Our target was holo-[acyl-carrier protein] synthase from Bacillaceae: MIMGIGIDITELERWHDNKVSRKVFTHSELQWCKGEPDKYAIIWSIKEAVVKALGTGFRNNITWRDIEVINYQNNYLVKLSENVMNTFKINYNRDVFWVNVTKTNDMVLAQVIWERY

Our starting binder was a nanobody of 126 residues: QVQLQESGGGLVQAGGSLRLSCAASGGTFLLKSMAWFRQAPGKAREFAAGINIPGGRTDYEDSVKGRFTISRDNAKNTMYLQMNSLKPEDTAVYYCAAGLQPISRGDWNPSKLDYWGKGTQVTVSS

The two are predicted to dock like this:
Amino acid sequence: MIMGIGIDITELERWHDNKVSRKVFTHSELQWCKGEPDKYAIIWSIKEAVVKALGTGFRNNITWRDIEVINYQNNYLVKLSENVMNTFKINYNRDVFWVNVTKTNDMVLAQVIWERY
Amino acid sequence: QVQLQESGGGLVQAGGSLRLSCAASGGTFLLKSMAWFRQAPGKAREFAAGINIPGGRTDYEDSVKGRFTISRDNAKNTMYLQMNSLKPEDTAVYYCAAGLQPISRGDWNPSKLDYWGKGTQVTVSS
Repeated sequence: MIMGIGIDITELERWHDNKVSRKVFTHSELQWCKGEPDKYAIIWSIKEAVVKALGTGFRNNITWRDIEVINYQNNYLVKLSENVMNTFKINYNRDVFWVNVTKTNDMVLAQVIWERY
Repeated sequence: QVQLQESGGGLVQAGGSLRLSCAASGGTFLLKSMAWFRQAPGKAREFAAGINIPGGRTDYEDSVKGRFTISRDNAKNTMYLQMNSLKPEDTAVYYCAAGLQPISRGDWNPSKLDYWGKGTQVTVSS
């Protein structure tokens, strides 16, 4: 069953000036990005799309760092904090977050589908 | 990095049973599918049984249906293959494999799996 869908688009130009707050990104995400604006844009857009798929925005104690984006062999995967998993009754044995990213010269589009089996 | 370790292989008499185990470690929350593949001498590596972690759906190659049962202990991150009514043609190296996405029925092929164990030998004697 589809539990939620989220889409986010961000302009790459936003990410070139390096003034973006680092409060959004985990240590592992920063290590992967290594200052590359396109990678920051990708991670940001995925987090936004996940939040939209959850359908609540950032309520209660949910923050940007509660959603960690992991790149594994050209796949983007999400790791959710205990807070998010408890709030939405998420269990990796029944819940999957499908992540797709499309990048153009100017923009990043992230698409997230939350499916529960 | 995800690591897969098989165990439980060995020599068994035809008609007998074996239970294979595959312990997964290192980032296992990423895994969405696990499978057993097997490779007989002189043959290609072929799908035997698979399980999707979300929902627990299992799939089997036709020649093992009814004899093999795949299962997973979520708490131990360990997949099992119970092999009953073993035949000499089941003789092969059995590989544990895992993927980052659930896999559709009929789409279990080696290119869909991202991580592989080293394999465990199963030999079925007459």

The site lay mostly on target strands, at Ile70, Tyr72, Asn75, Leu77, Val78, Lys79, Asp95, Val96 and Trp98, with loops contributing Gln73, Tyr92, Asn93, Arg94 and Tyr117. Numbering runs sequentially along each chain, not by an antibody scheme. Every structure and change in binding you will hear about was computed, and none was measured. Each design made one or more swaps in the best nanobody so far, the incumbent.

## Design 1: Asp114Phe

We began in CDR3, where Asp114 only grazed the target's Gln73. The Asp114Phe variant was predicted to bind better and became the incumbent. The phenylalanine lay against target Tyr72, Gln73 and Asn75. Elsewhere, binder Pro102 reached target Val96, while binder Arg72 lost its hydrogen bond to target Asn93. A nonpolar side chain probably suited this spot better than a charge, which is costly to shield from water.

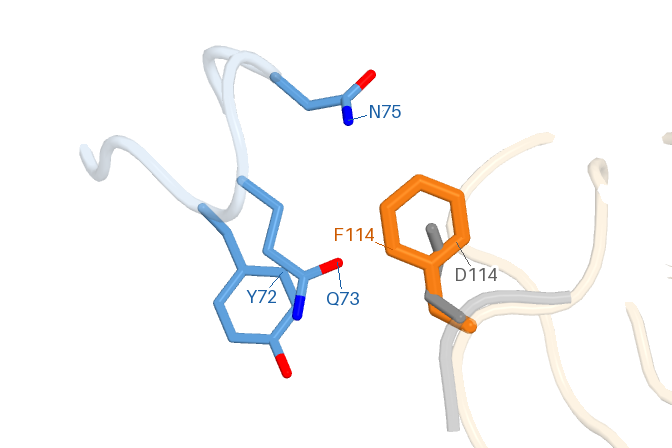
Asp114Phe beside target Tyr72, Gln73 and Asn75, with the old side chain gray, the new one orange and target residues blue. Dashes in these pictures mark polar contacts in a single prediction; the description keeps to bonds found in a majority of the models.

## Design 2: Ile53Leu + Pro54Gly

In CDR2, Ile53 rested on target Asn93, and Pro54 on target Arg94, Val96 and Tyr117. The model's verdict on Ile53Leu + Pro54Gly was severely impaired binding, so the incumbent stayed. No reliable pose emerged. Glycine may have loosened the loop and removed packing surface, but this design could not separate the two swaps.

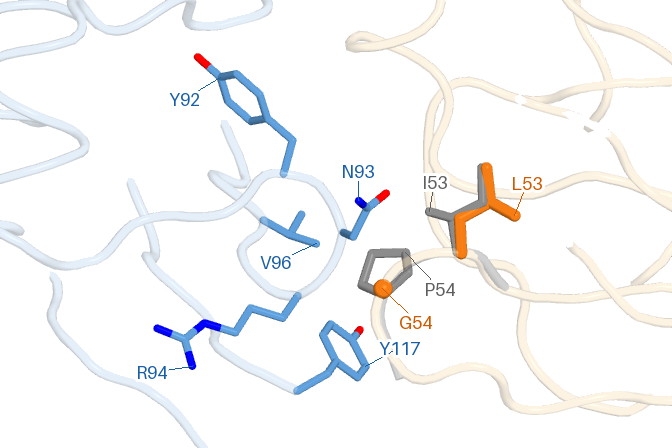
Ile53Leu + Pro54Gly laid onto the earlier pose, near target Tyr92, Asn93, Arg94, Val96 and Tyr117.

## Design 3: Phe29Trp

Phe29, in CDR1, sat against target Ile70, Lys79 and Tyr92. With Phe29Trp, predicted binding was enhanced, and we carried the swap forward. Tryptophan kept the same three partners, and binder Lys32 gained a hydrogen bond to the backbone of target Tyr92. The larger ring plausibly covered more of this patch, including the nonpolar stem of the target's lysine.

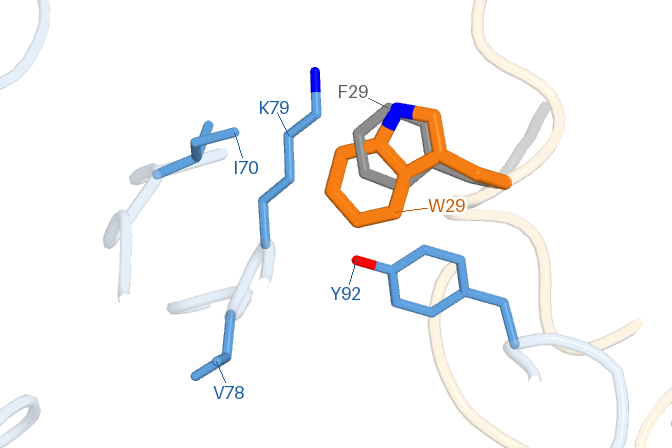
Phe29Trp with target Ile70, Val78, Lys79 and Tyr92.

## Design 4: Gln101Ser

Gln101, in CDR3, leaned on target Trp98. Gln101Ser yielded a binder computed to be about equal to the incumbent, and it was set aside. Serine still touched Trp98, so the contact apparently did not need glutamine's length or amide.

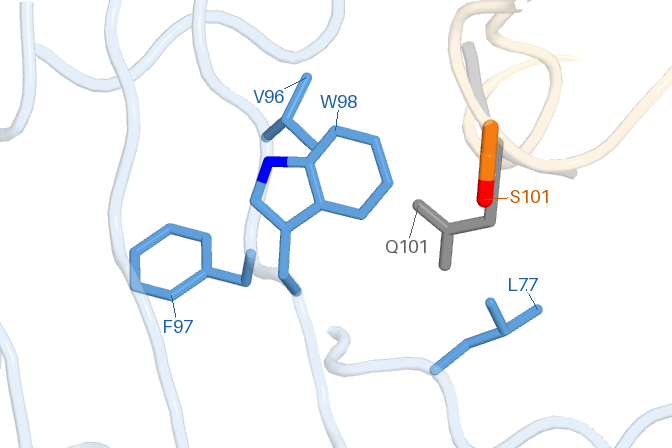
Gln101Ser with target Leu77, Val96, Phe97 and Trp98.

## Design 5: Pro54Gln

Binder Pro54 now contacted target Asn93, Arg94, Val96 and Tyr117. Introducing Pro54Gln lowered predicted binding sharply, and proline stayed. Notice that glutamine kept all those partners and even hydrogen-bonded to the backbone of target Tyr92. However, binder Lys32 lost its own bond to that backbone, and binder Ile53 and Gln101 lost their packing. Proline's rigid ring may have held the loop in a shape that suited its neighbors.

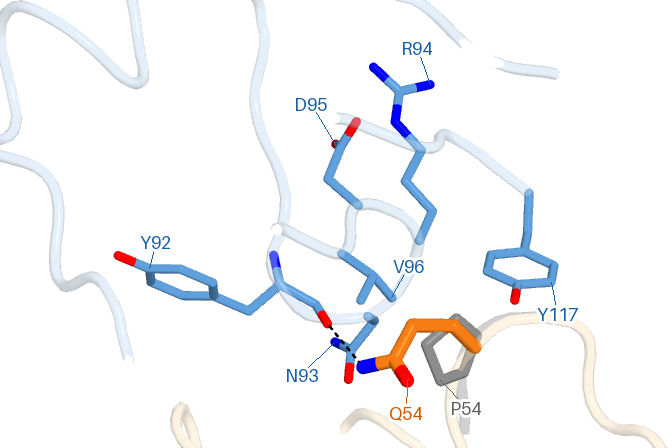
Pro54Gln with target Tyr92, Asn93, Arg94, Asp95, Val96 and Tyr117.

## Design 6: Pro54Thr

Here threonine replaced the same proline, the one resting on target Asn93, Arg94, Val96 and Tyr117. The Pro54Thr variant was predicted to bind far worse and was dropped. The model could not place it with confidence. Threonine is close to proline in size, which suggested that the ring's hold on the backbone mattered more than bulk.

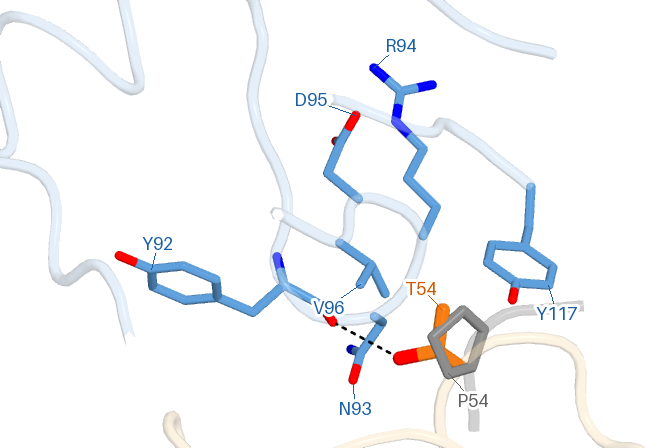
Pro54Thr near target Tyr92, Asn93, Arg94, Asp95, Val96 and Tyr117.

## Design 7: Pro102Leu

Another proline, Pro102 in CDR3, lay against target Val96 and Trp98. For Pro102Leu, the model reported impaired binding, and the incumbent stood. Leucine touched target Trp98 and Tyr117 but left Val96. Despite some new contacts elsewhere, binder Leu100 and Gln101 lost packing and binder Lys32 lost its backbone bond. The bulkier, more flexible residue may have unsettled the loop.

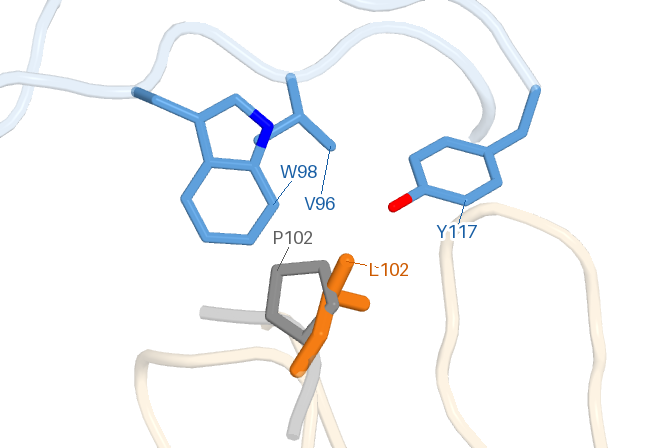
Pro102Leu with target Val96, Trp98 and Tyr117.

## Design 8: Lys32Ser

Lys32, in CDR1, hydrogen-bonded to the backbone of target Tyr92 and lay along target Val96. With Lys32Ser, computed binding was diminished, so lysine remained. Serine made no lasting contact, and binder Pro54 slipped off Val96, although binder Gly55 formed a backbone hydrogen bond with target Asn93. Serine was presumably too short to do either of lysine's jobs.

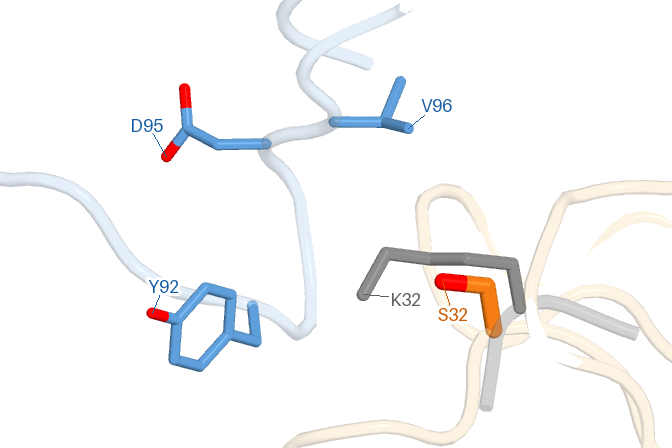
Lys32Ser with target Tyr92, Asp95 and Val96.

## Design 9: Lys32Gln + Leu100Asp

This design changed that lysine, with its contacts to target Tyr92 and Val96, together with Leu100, which covered target Tyr72 and Leu77. Lys32Gln + Leu100Asp gave a much looser binder in the prediction and was discarded. No trustworthy pose was found. Losing lysine's reach could have hurt, as could placing a carboxylate on a greasy patch, and we could not apportion the blame.

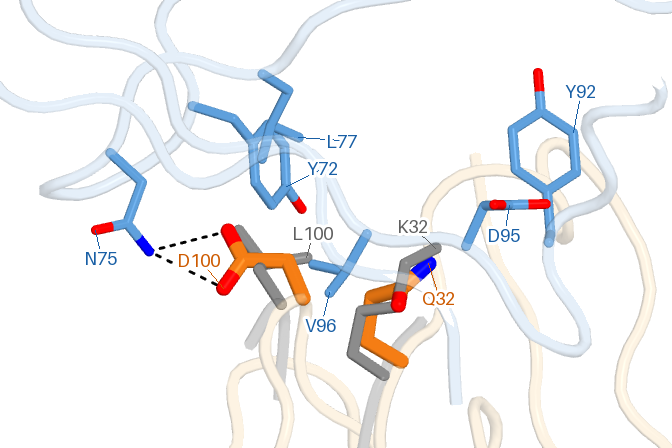
Lys32Gln + Leu100Asp near target Tyr72, Asn75, Leu77, Tyr92, Asp95 and Val96.

## Design 10: Trp29Glu

Binder Trp29 lay across target Ile70, Lys79 and Tyr92. Introducing Trp29Glu reduced the expected binding, and we kept tryptophan. Glutamate formed a salt bridge with Lys79 and still touched Tyr92, but abandoned Ile70. Binder Lys32 and Tyr115 lost hydrogen bonds, and binder Phe114 lost target Gln73. A surface charge pair seemed poor payment for a broad aromatic face.

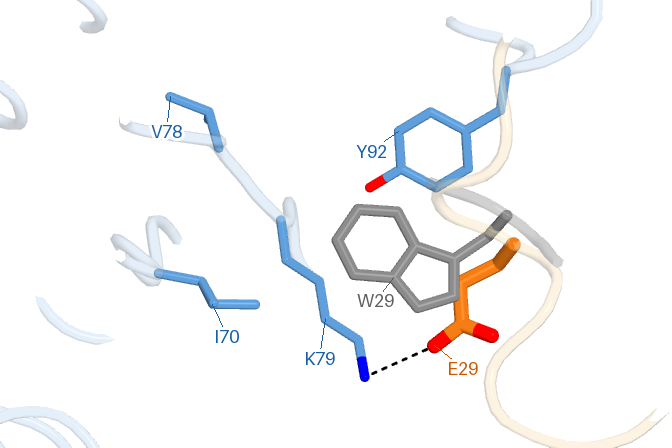
Trp29Glu with target Ile70, Val78, Lys79 and Tyr92.

## Design 11: Leu30Phe

Next door, binder Leu30 touched target Tyr72 and Leu77. The Leu30Phe variant was predicted to bind better and took over as incumbent. Phenylalanine itself packed only on Leu77, and binder Tyr115 lost its hydrogen bond to Tyr72. However, binder Trp29 reached target Val78, binder Leu100 reached target Asn75, and binder Lys32 bonded to the backbone of target Asp95. The benefit may have come from how the neighbors settled.

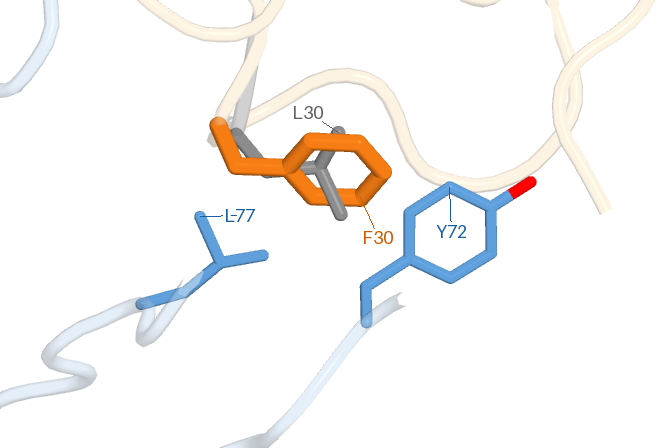
Leu30Phe with target Tyr72 and Leu77.

## Design 12: Leu100Met + Gln101Ser

At this point binder Leu100 rested on target Asn75, and binder Gln101 on target Trp98. The model returned essentially unaltered binding for Leu100Met + Gln101Ser, so the pair was not adopted. Methionine spread across target Tyr72, Asn75 and Leu77, while serine kept Trp98. Touching more residues brought no evident reward.

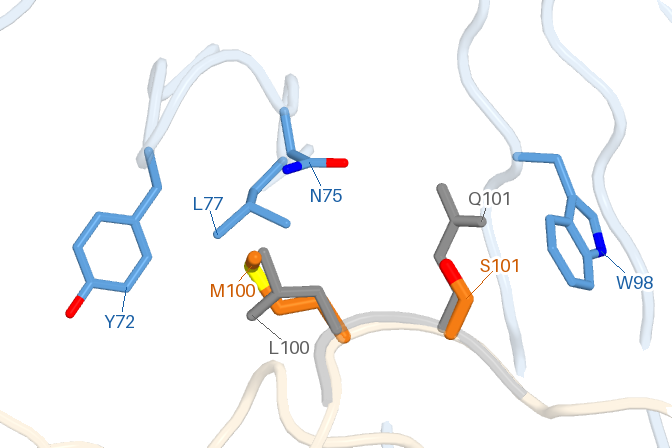
Leu100Met + Gln101Ser with target Tyr72, Asn75, Leu77 and Trp98.

## Design 13: Gln101Ser + Tyr115Gln

Binder Gln101 still met target Trp98, and binder Tyr115 packed against target Tyr72. With Gln101Ser + Tyr115Gln, modelled binding improved, and both swaps entered the incumbent. Serine stayed on Trp98, while the new glutamine had no persistent target contact, so the contacts did not explain the gain. Gln101Ser had been neutral in an earlier background, but Tyr115Gln was never tried alone, and the credit went to the pair.

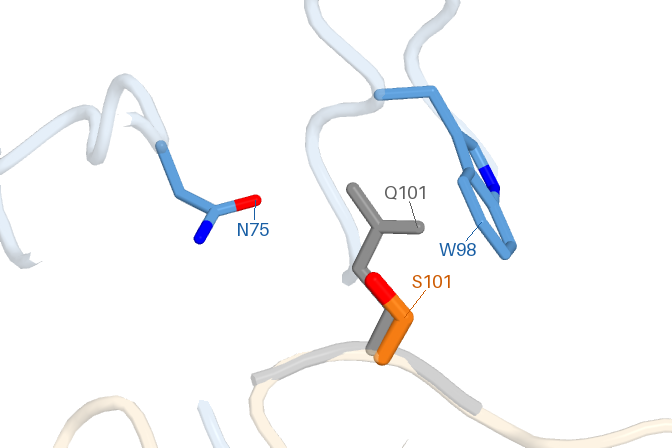
The Gln101Ser swap with target Asn75 and Trp98.

## Design 14: Phe114Leu

Binder Phe114 lay against target Tyr72 and Gln73. Phe114Leu produced a binder predicted to roughly match the incumbent, and phenylalanine stayed. Leucine only brushed target Gln73 and Asn75. The earlier gain here may therefore have owed more to replacing aspartate with something nonpolar than to the ring itself.

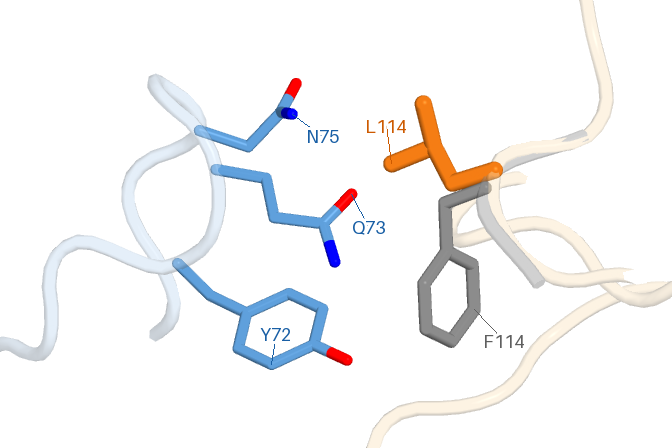
Phe114Leu with target Tyr72, Gln73 and Asn75.

## Design 15: Trp29Phe

Binder Trp29 now spanned target Ile70, Val78, Lys79 and Tyr92. Introducing Trp29Phe, a return to the starting residue, lowered predicted binding, and tryptophan was retained. The smaller ring held only Lys79 and Tyr92, and binder Lys32 lost its bond to the backbone of target Asp95. Ring size again seemed to matter.

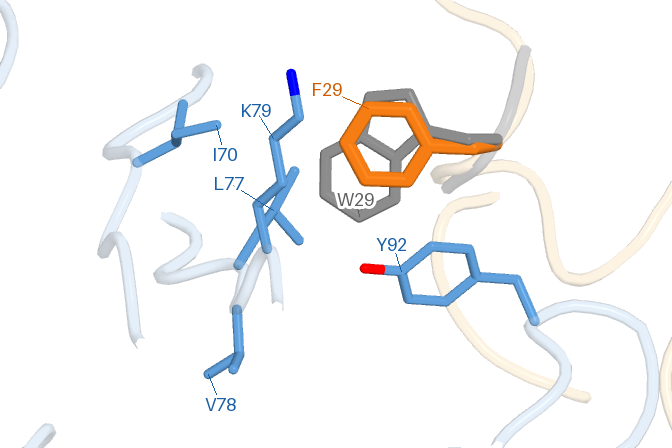
Trp29Phe with target Ile70, Leu77, Val78, Lys79 and Tyr92.

## What the predictions favored

The best nanobody was design 13, carrying Phe29Trp + Leu30Phe + Gln101Ser + Asp114Phe + Tyr115Gln. It had a confidently modelled interface and was predicted to bind far better than the start.

Here is its sequence: QVQLQESGGGLVQAGGSLRLSCAASGGTWFLKSMAWFRQAPGKAREFAAGINIPGGRTDYEDSVKGRFTISRDNAKNTMYLQMNSLKPEDTAVYYCAAGLSPISRGDWNPSKLFQWGKGTQVTVSS

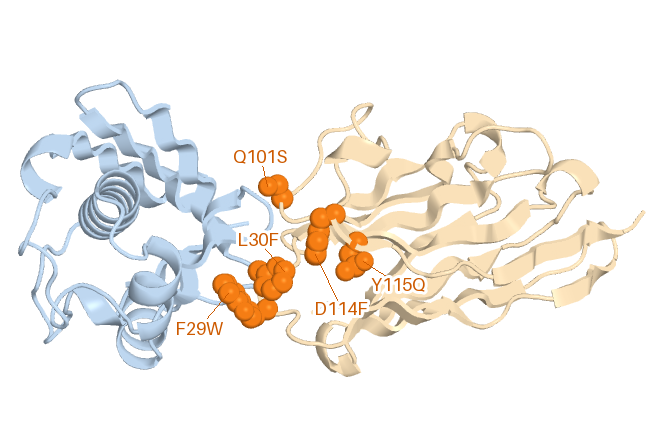
The whole final complex, with the target pale blue, the binder pale orange and side chains that differ from the start as orange spheres.

So what did this target want? In CDR1, the predictions favored tryptophan at 29, covering target Ile70, Val78, Lys79 and Tyr92, and phenylalanine at 30, beside target Tyr72 and Leu77. They favored lysine at 32, long enough to cross target Val96 and bond to the backbone of target Tyr92 and Asp95. They also favored prolines at binder positions 54 and 102, flanking target Val96 and Tyr117.

The rest of CDR3 looked more forgiving. Leucine or methionine served at 100, glutamine or serine at 101, and phenylalanine or leucine at 114. Glutamine at 115 was favored in company with serine at 101.

The predictions argued against replacing either proline, shortening the binder's Lys32, or shrinking its Trp29, even for a salt bridge. Acidic side chains fared poorly at 29 and 114, and possibly at 100, so on this largely nonpolar surface the predictions favored leaving them out.